# Tuning a nanobody against a DUF1127 protein

A helical surface that mixes aliphatic side chains with charged and polar ones poses an awkward problem: a binder has to cover the greasy parts without stripping water from polar groups that it cannot pair. The target here, a DUF1127 domain-containing protein from Rhodobacterales (possibly just one domain of it), presented such a surface.

Target sequence: MSYAQTYSGTAATGTFARLKSSISEKLARRKVYRTTLNELSALSDRELRDLGLARSSLRGIAWQAAYDN

Starting nanobody (VHH): QVQLVESGGALVQPGGSLRLSCAASGFTVSSRDMRWYRQAPGKEREWVAAILVRWGVPTYEDSVKGRFTISRDDARNTVYLQMNSLKPEDTAVYYCAAATTEGGGIYAREEDYGHWGQGTQVTVSS

Folding the sequences together gives this model.
Amino acid sequence: MSYAQTYSGTAATGTFARLKSSISEKLARRKVYRTTLNELSALSDRELRDLGLARSSLRGIAWQAAYDN
Amino acid sequence: QVQLVESGGALVQPGGSLRLSCAASGFTVSSRDMRWYRQAPGKEREWVAAILVRWGVPTYEDSVKGRFTISRDDARNTVYLQMNSLKPEDTAVYYCAAATTEGGGIYAREEDYGHWGQGTQVTVSS
Repeated sequence: MSYAQTYSGTAATGTFARLKSSISEKLARRKVYRTTLNELSALSDRELRDLGLARSSLRGIAWQAAYDN
Repeated sequence: QVQLVESGGALVQPGGSLRLSCAASGFTVSSRDMRWYRQAPGKEREWVAAILVRWGVPTYEDSVKGRFTISRDDARNTVYLQMNSLKPEDTAVYYCAAATTEGGGIYAREEDYGHWGQGTQVTVSS
């Protein structure tokens, strides 16, 4: 019993799974940010206006899409 | 079969608030770009606020930024427009509109919106 607790590290296994999941989520959110910003930046000034977007606001919008949902 | 029904329009004093609702049927509000438009007497219809499905963001015409908030309730299949700090210039018939096609395309023009409600009257008068 004590050997299994010391060696198996059930809490450590859960900690590594949590850490991997946290890193994976951070990478996915960064990808959303980068992809969103690239798509918005590729729009023409006319297209942005017709969508109600200001070019100066695109980074903030991409941040919200990636992190503030 | 797509239907949009607006409600919540009223007479309010300047500085007041209203929340408009747009109940949708025949499609899921999360699957299409959704807009609020308004038309004042003698003026062309203009867009006011939008939810852009492709990027999951709300957008606003400059004159309403900071005062109006568009939102969506997927469980009720309804889109809302919270209007604060209302001005006489906001007096109009407000329409809910949905993009003709589903998905994350770019639907930037009024012509891309083929489904409209009947409108709800908002009057801001002292």

Nothing here was measured; every statement about binding was inferred from predicted structures. Numbering runs sequentially along each chain and follows no antibody scheme. All mutations were in the nanobody, and each variant was built on and compared with the best design so far, called the parent sequence.

## R35I and T101K

The first variant removed a positive charge at R35 in CDR1 and added one at T101 in CDR3. Neither original residue had assignable contacts, because the starting nanobody could not be placed reliably on the target. Carrying R35I and T101K, the modelled complex appeared less stable than that of the parent sequence. It too lacked a defined binding mode, so contacts offered no explanation, and both mutations were dropped.

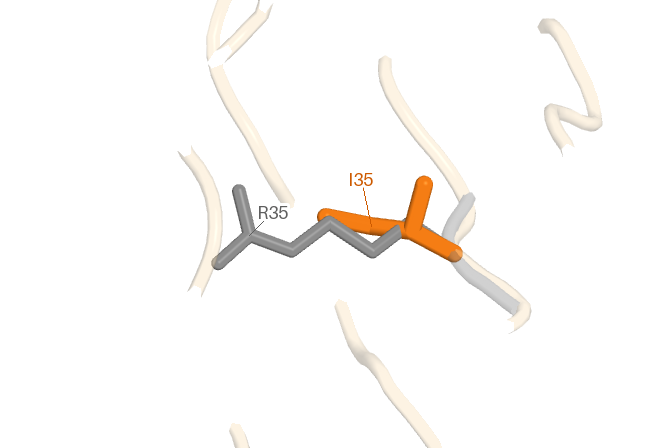
R35I is shown with the old binder laid onto the new pose and no target residue near enough to draw; close-ups use gray for old side chains, orange for new ones and blue for target residues. Each close-up shows one of several predicted models, with close polar atoms joined by dashes; the text follows the consensus of the predictions, so the two can differ.

## P58T and A108V

P58 in CDR2 and A108 in CDR3 likewise had no assignable partners. The predicted affinity of the P58T, A108V variant seemed higher than that of the parent sequence, and both mutations were kept.

A defined pose emerged, with T58 hydrogen bonding to target Q64 and V108 resting against target D50 and L51. Threonine offers a hydroxyl and a backbone NH, both missing from proline, while valine adds nonpolar surface. Either change, or both, could have helped.

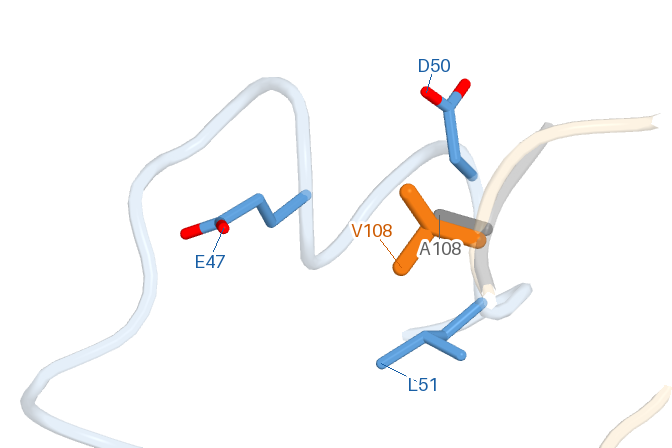
A108V is shown with target E47, D50 and L51.

## V57S

V57 in CDR2 nestled against target I61, Q64 and A65. Relative to the parent sequence, V57S was predicted to bind far worse, so valine stayed. The variant had no reliable pose. Serine is smaller and polar, and it probably could not cover this largely nonpolar stretch of helix.

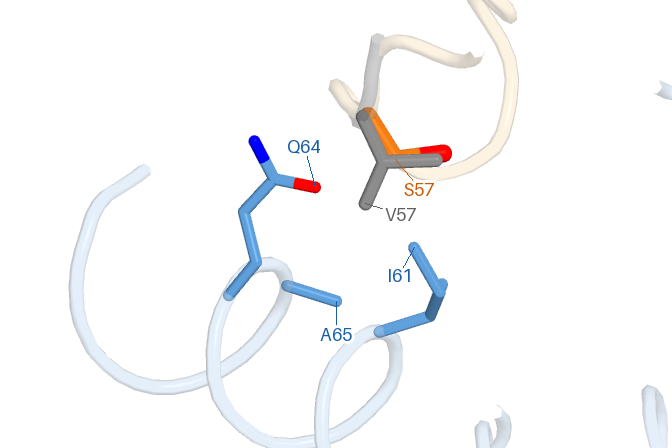
V57S is laid onto the earlier design's pose, beside target I61, Q64 and A65.

## W55F, T58L and I106F

In CDR2, W55 lay against target T36 and L40 and hydrogen bonded to E39, while T58 bonded to target Q64. I106 in CDR3 only grazed target L43 and L51. The prediction marked W55F, T58L and I106F together as affinity-reducing, and they were discarded.

No dependable pose remained. Phenylalanine lacks the indole NH and leucine lacks the hydroxyl, so lost hydrogen bonds were a plausible cause, though no mutation was tested alone.

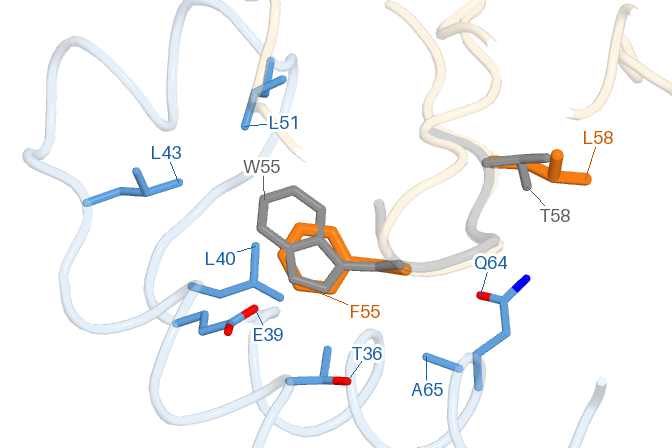
W55F and T58L are shown with target residues including T36, E39, L40 and Q64.

## W55Y and T59I

This variant changed W55, the partner of target T36, E39 and L40, along with T59 in CDR2, which touched target L53 and hydrogen bonded to the backbone of target L51. In silico, affinity declined steeply relative to the parent sequence, which was retained.

The model could not settle on a pose. Tyrosine places its donor differently from tryptophan, and isoleucine keeps threonine's branching but loses its hydroxyl, so both polar contacts may have suffered.

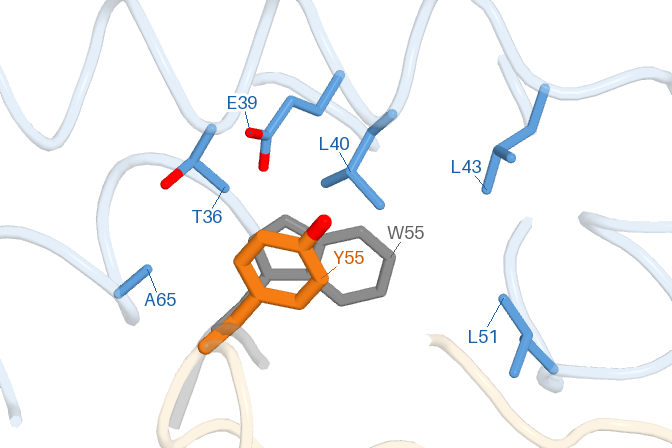
W55Y is laid onto the earlier design's pose, near target T36, E39, L40 and L51.

## Y107G

Y107 in CDR3 made only glancing contact with target L51. Carrying Y107G, the computed complex appeared less stable than that of the parent sequence, and the mutation was set aside. The pose became uncertain, which so marginal a contact did not readily explain. Glycine may have loosened the loop in this sequence context.

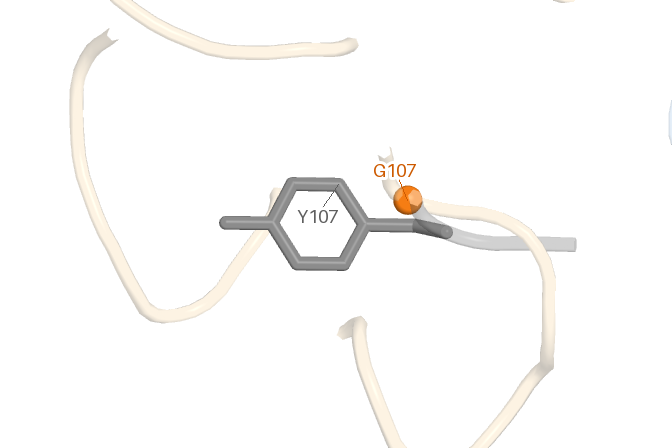
Y107G is shown, with no target residue close enough to draw.

## R54Y, G56S and Y107H

R54 in CDR2 formed a salt bridge with target E39, nearby G56 brushed target N69, and Y107 skimmed target L51. With R54Y, G56S and Y107H, predicted affinity seemed lower than that of the parent sequence, so none was kept. No new contacts could be assigned. Neutral tyrosine cannot replace arginine in an ion pair, a reasonable suspect, although the other mutations may have contributed.

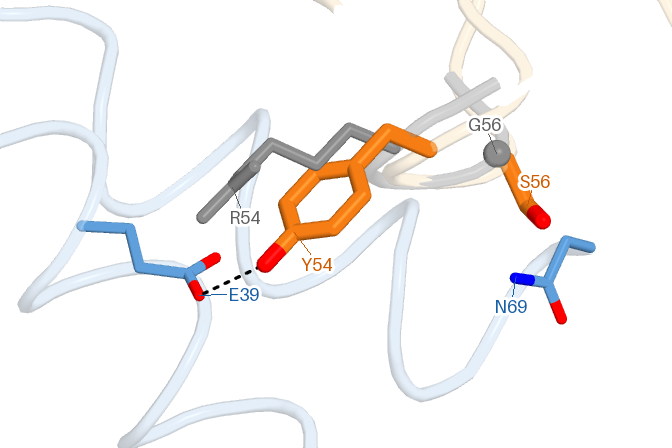
R54Y and G56S are shown with target E39 and N69.

## W55F, E102D and I106F

Here W55, which engaged target T36, E39 and L40, changed alongside two CDR3 residues: E102, with no persistent target contact, and I106, at the fringe of target L43 and L51. Relative to the parent sequence, the variant was expected to bind worse and was dropped.

Its placement was unreliable. The smaller ring and missing donor at position 55 again offered an explanation, but W55F and I106F had come together both times and could not be separated.

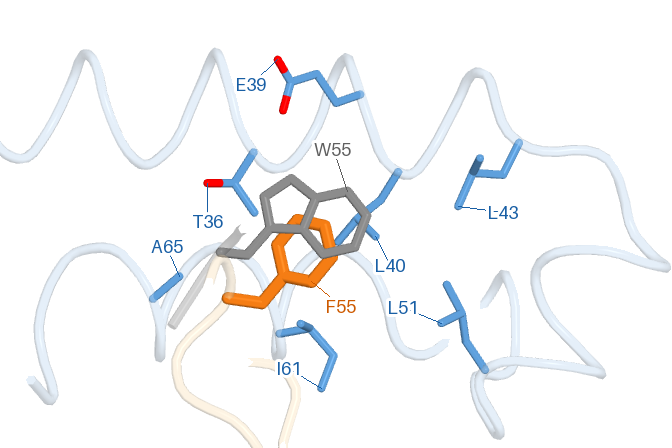
W55F is shown amid target residues including T36, E39, L40 and L51.

## G56H and T59F

G56 sat just within reach of target N69, while T59 contacted target L53 and the L51 backbone. G56H with T59F was predicted to be strongly affinity-reducing, and the parent sequence stood. No convincing pose survived. The added rings may have crowded CDR2, and phenylalanine could not supply threonine's hydrogen bond.

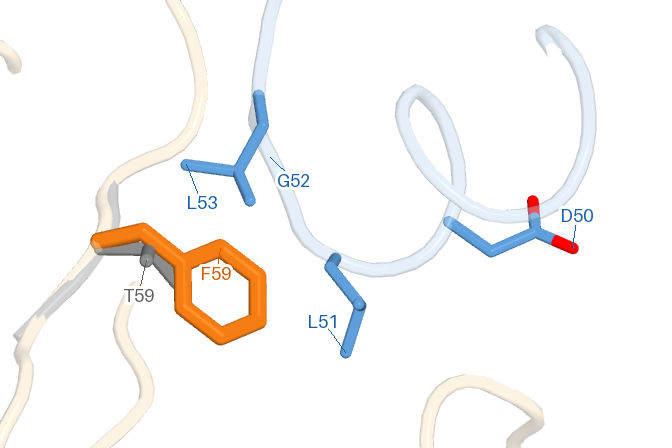
T59F is laid onto the earlier design's pose, beside target D50, L51, G52 and L53.

## S31T, A99P and G105A

S31 in CDR1 and A99 and G105 in CDR3 had no lasting contact with the target. In silico, the variant's affinity improved over the parent sequence, and all three mutations were carried forward.

The new residues made no steady contact either, but others shifted. W55 gained packing against target L51, I106 against target L43 and Y107 against target E47, while V108 lost its packing against target L51. Adding proline and replacing glycine both restrict a backbone, so a better-organized CDR3 was one possible reason, with no single mutation identifiable as the cause.

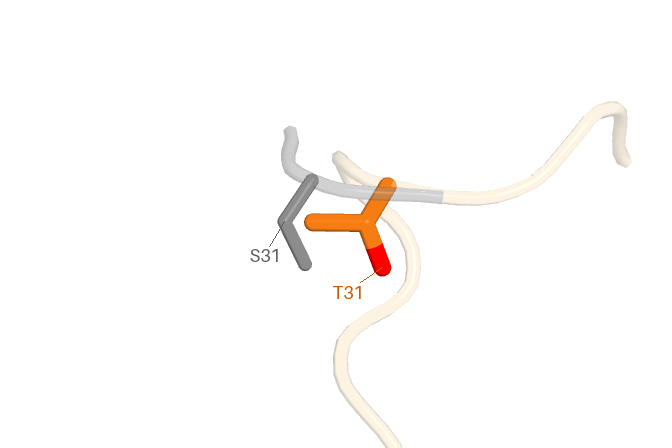
S31T is shown, with no target residue within drawing distance.

## T100E and Y107G

T100 in CDR3 had no regular partner on the target. Y107 by now leaned on target E47, D50 and L51 and hydrogen bonded to D50. Carrying T100E and Y107G, the modelled complex appeared more stable than that of the parent sequence, and the variant took its place.

Neither new residue held a target contact, but T58 gained hydrogen bonding to target Q64. The local contacts did not explain the improvement. Y107G alone had been unfavorable earlier, so either T100E or the mutations adopted in between may have changed or outweighed its cost.

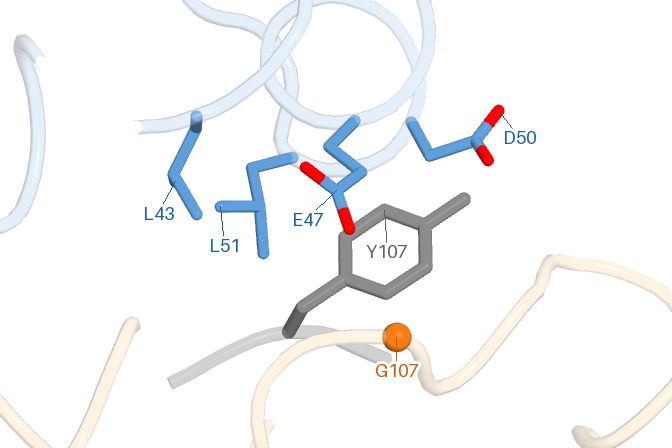
Y107G is shown with target L43, E47, D50 and L51.

## L52M, T58H and I106F

L52 in CDR2 touched target L51 and L53, T58 held target Q64 through both backbone and side chain, and I106 met target L43. With L52M, T58H and I106F, predicted affinity seemed far lower than that of the parent sequence, and the set was rejected. The binding mode was no longer defined. Histidine may have missed the geometry of threonine's hydrogen bond, or the longer nonpolar side chains may have fitted poorly.

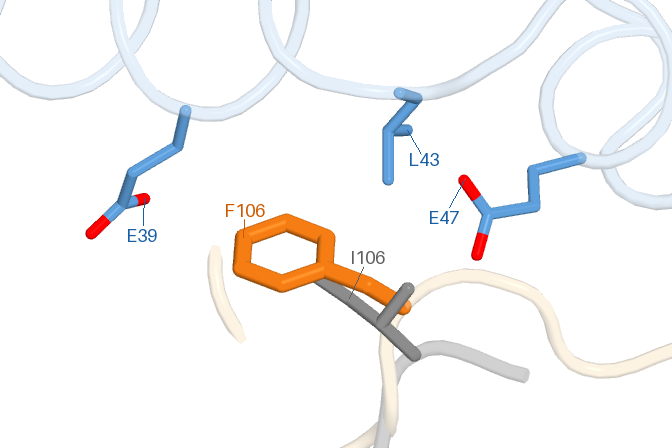
I106F is shown with target E39, L43 and E47.

## W55T, T59Y and I106Y

W55 now spanned target T36, L40 and L51 while bonding to E39. T59 rested on target L53, and I106 on target L43. Relative to the parent sequence, this variant was predicted to bind far worse and went no further.

It could not be placed with confidence. Threonine would leave much of the indole's space empty, while the tyrosines added bulk where compact residues had fitted. Any of these could have contributed.

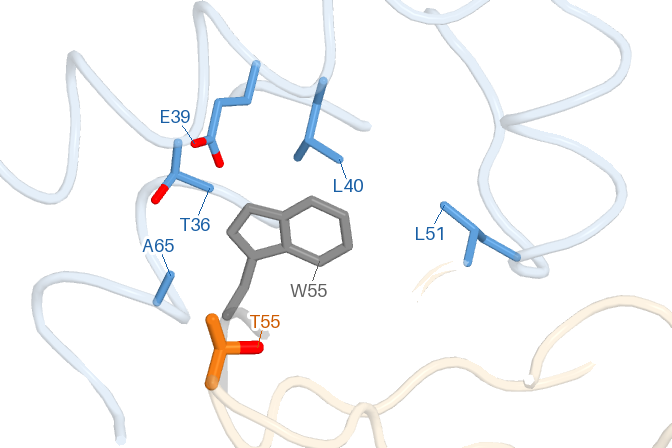
W55T is laid onto the earlier design's pose, with target T36, E39, L40, L51 and A65.

## R35I

R35 in CDR1 hydrogen bonded to the backbone of target D50. On its own, R35I was predicted to be strongly affinity-enhancing, and it entered the parent sequence.

I35 made no steady target contact. Elsewhere, W55 gained packing against target E39, and T59 settled against target G52 and bonded to its backbone, while binder L52 lost its packing against target L51. Removing a long, charged side chain that is costly to desolvate may have let CDR2 seat better. R35I had fared poorly with T101K in the starting sequence, suggesting that its companion or the background mattered.

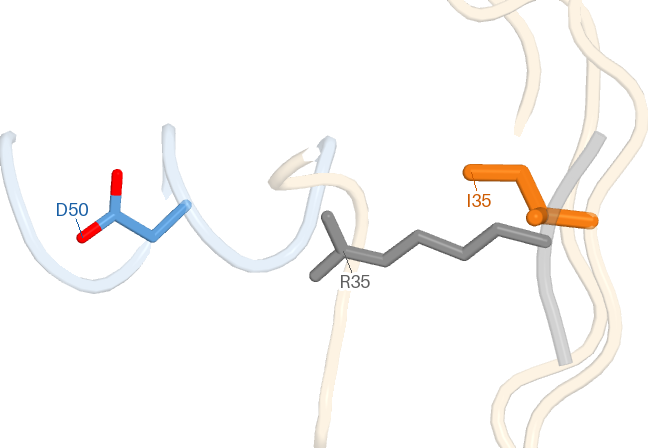
R35I is shown with target D50.

## L52F and V57E

Binder L52 lay against target L53, and V57 still covered target I61, Q64 and A65. In silico, affinity with L52F and V57E fell far below that of the parent sequence, so neither was adopted.

No trustworthy pose was found. As with V57S, a polar group on this greasy patch was a likely liability, now with a charge to bury, although the bulk of F52 could also have mattered.

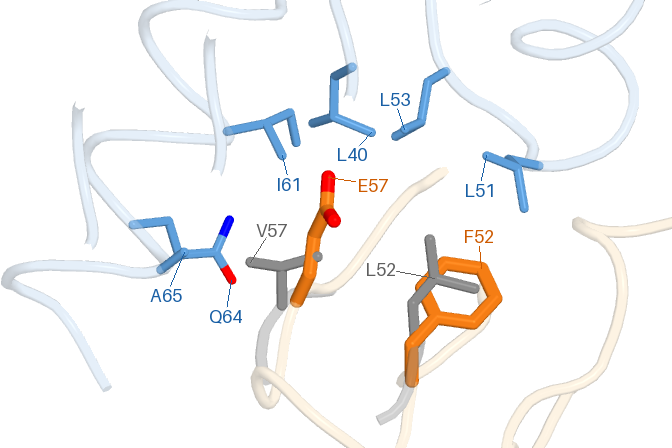
V57E and L52F are laid onto the earlier design's pose, near target L51, L53, I61, Q64 and A65.

## G56F and R109I

G56 lightly touched target Q64 and N69, and R109 in CDR3 lay against target D50. Carrying G56F and R109I, the predicted complex appeared less stable than that of the parent sequence, and both were left out.

F56 still only brushed the same residues, and I109 still met target D50, so the contacts alone did not explain the decline. Losing a positive charge beside an aspartate, or glycine's backbone freedom in CDR2, may have been responsible.

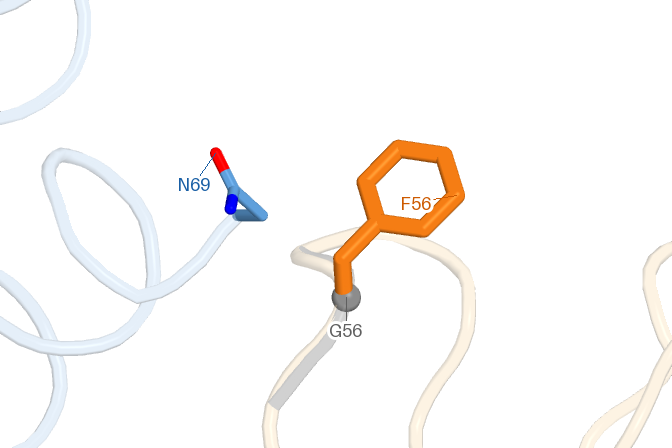
G56F is shown with target N69.

## The resulting design and what the target wanted

The best design overall was the variant produced by adding R35I alone. It carried S31T, R35I, P58T, A99P, T100E, G105A, Y107G and A108V, had a well-defined modelled interface, and was predicted to bind far better than the start.

Final sequence: QVQLVESGGALVQPGGSLRLSCAASGFTVSTRDMIWYRQAPGKEREWVAAILVRWGVTTYEDSVKGRFTISRDDARNTVYLQMNSLKPEDTAVYYCAAPETEGGAIGVREEDYGHWGQGTQVTVSS

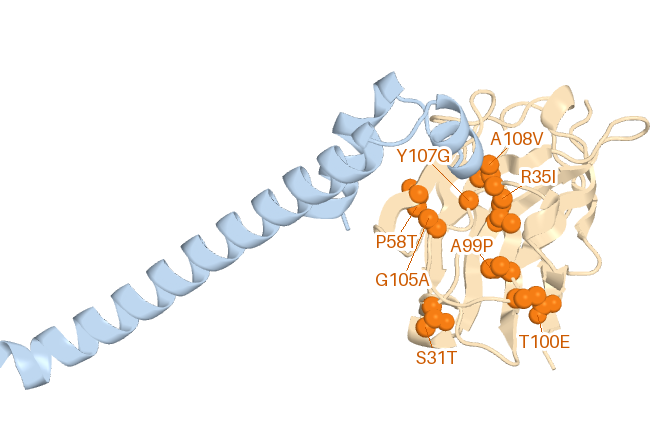
The whole final complex is shown with the target pale blue, the binder pale orange and side chains that differ from the start as orange spheres.

The predictions favored an interface carried by CDR2. It used a cation at 54 for target E39, tryptophan at 55 to bond to that glutamate while covering target T36, L40 and L51, and a compact hydrophobe at 57 against target I61, Q64 and A65. Small hydroxyl-bearing residues suited 58 and 59, which bonded to target Q64 and the G52 backbone respectively. Of these positions, only 57 was tested alone.

Around the target's loop, binder L52 met L53 and framework W47 met G52. In CDR3, V108 covered target L51 and G52 and paired backbone to backbone with target D50, against which R109 also rested.

The predictions argued against polar residues at 57, a long cation at 35 in the established pose, and combinations that replaced W55 or enlarged 52, 56, 58, 59 or 106. They also favored exploring positions outside direct contact, and retesting discarded mutations once the surrounding sequence had changed.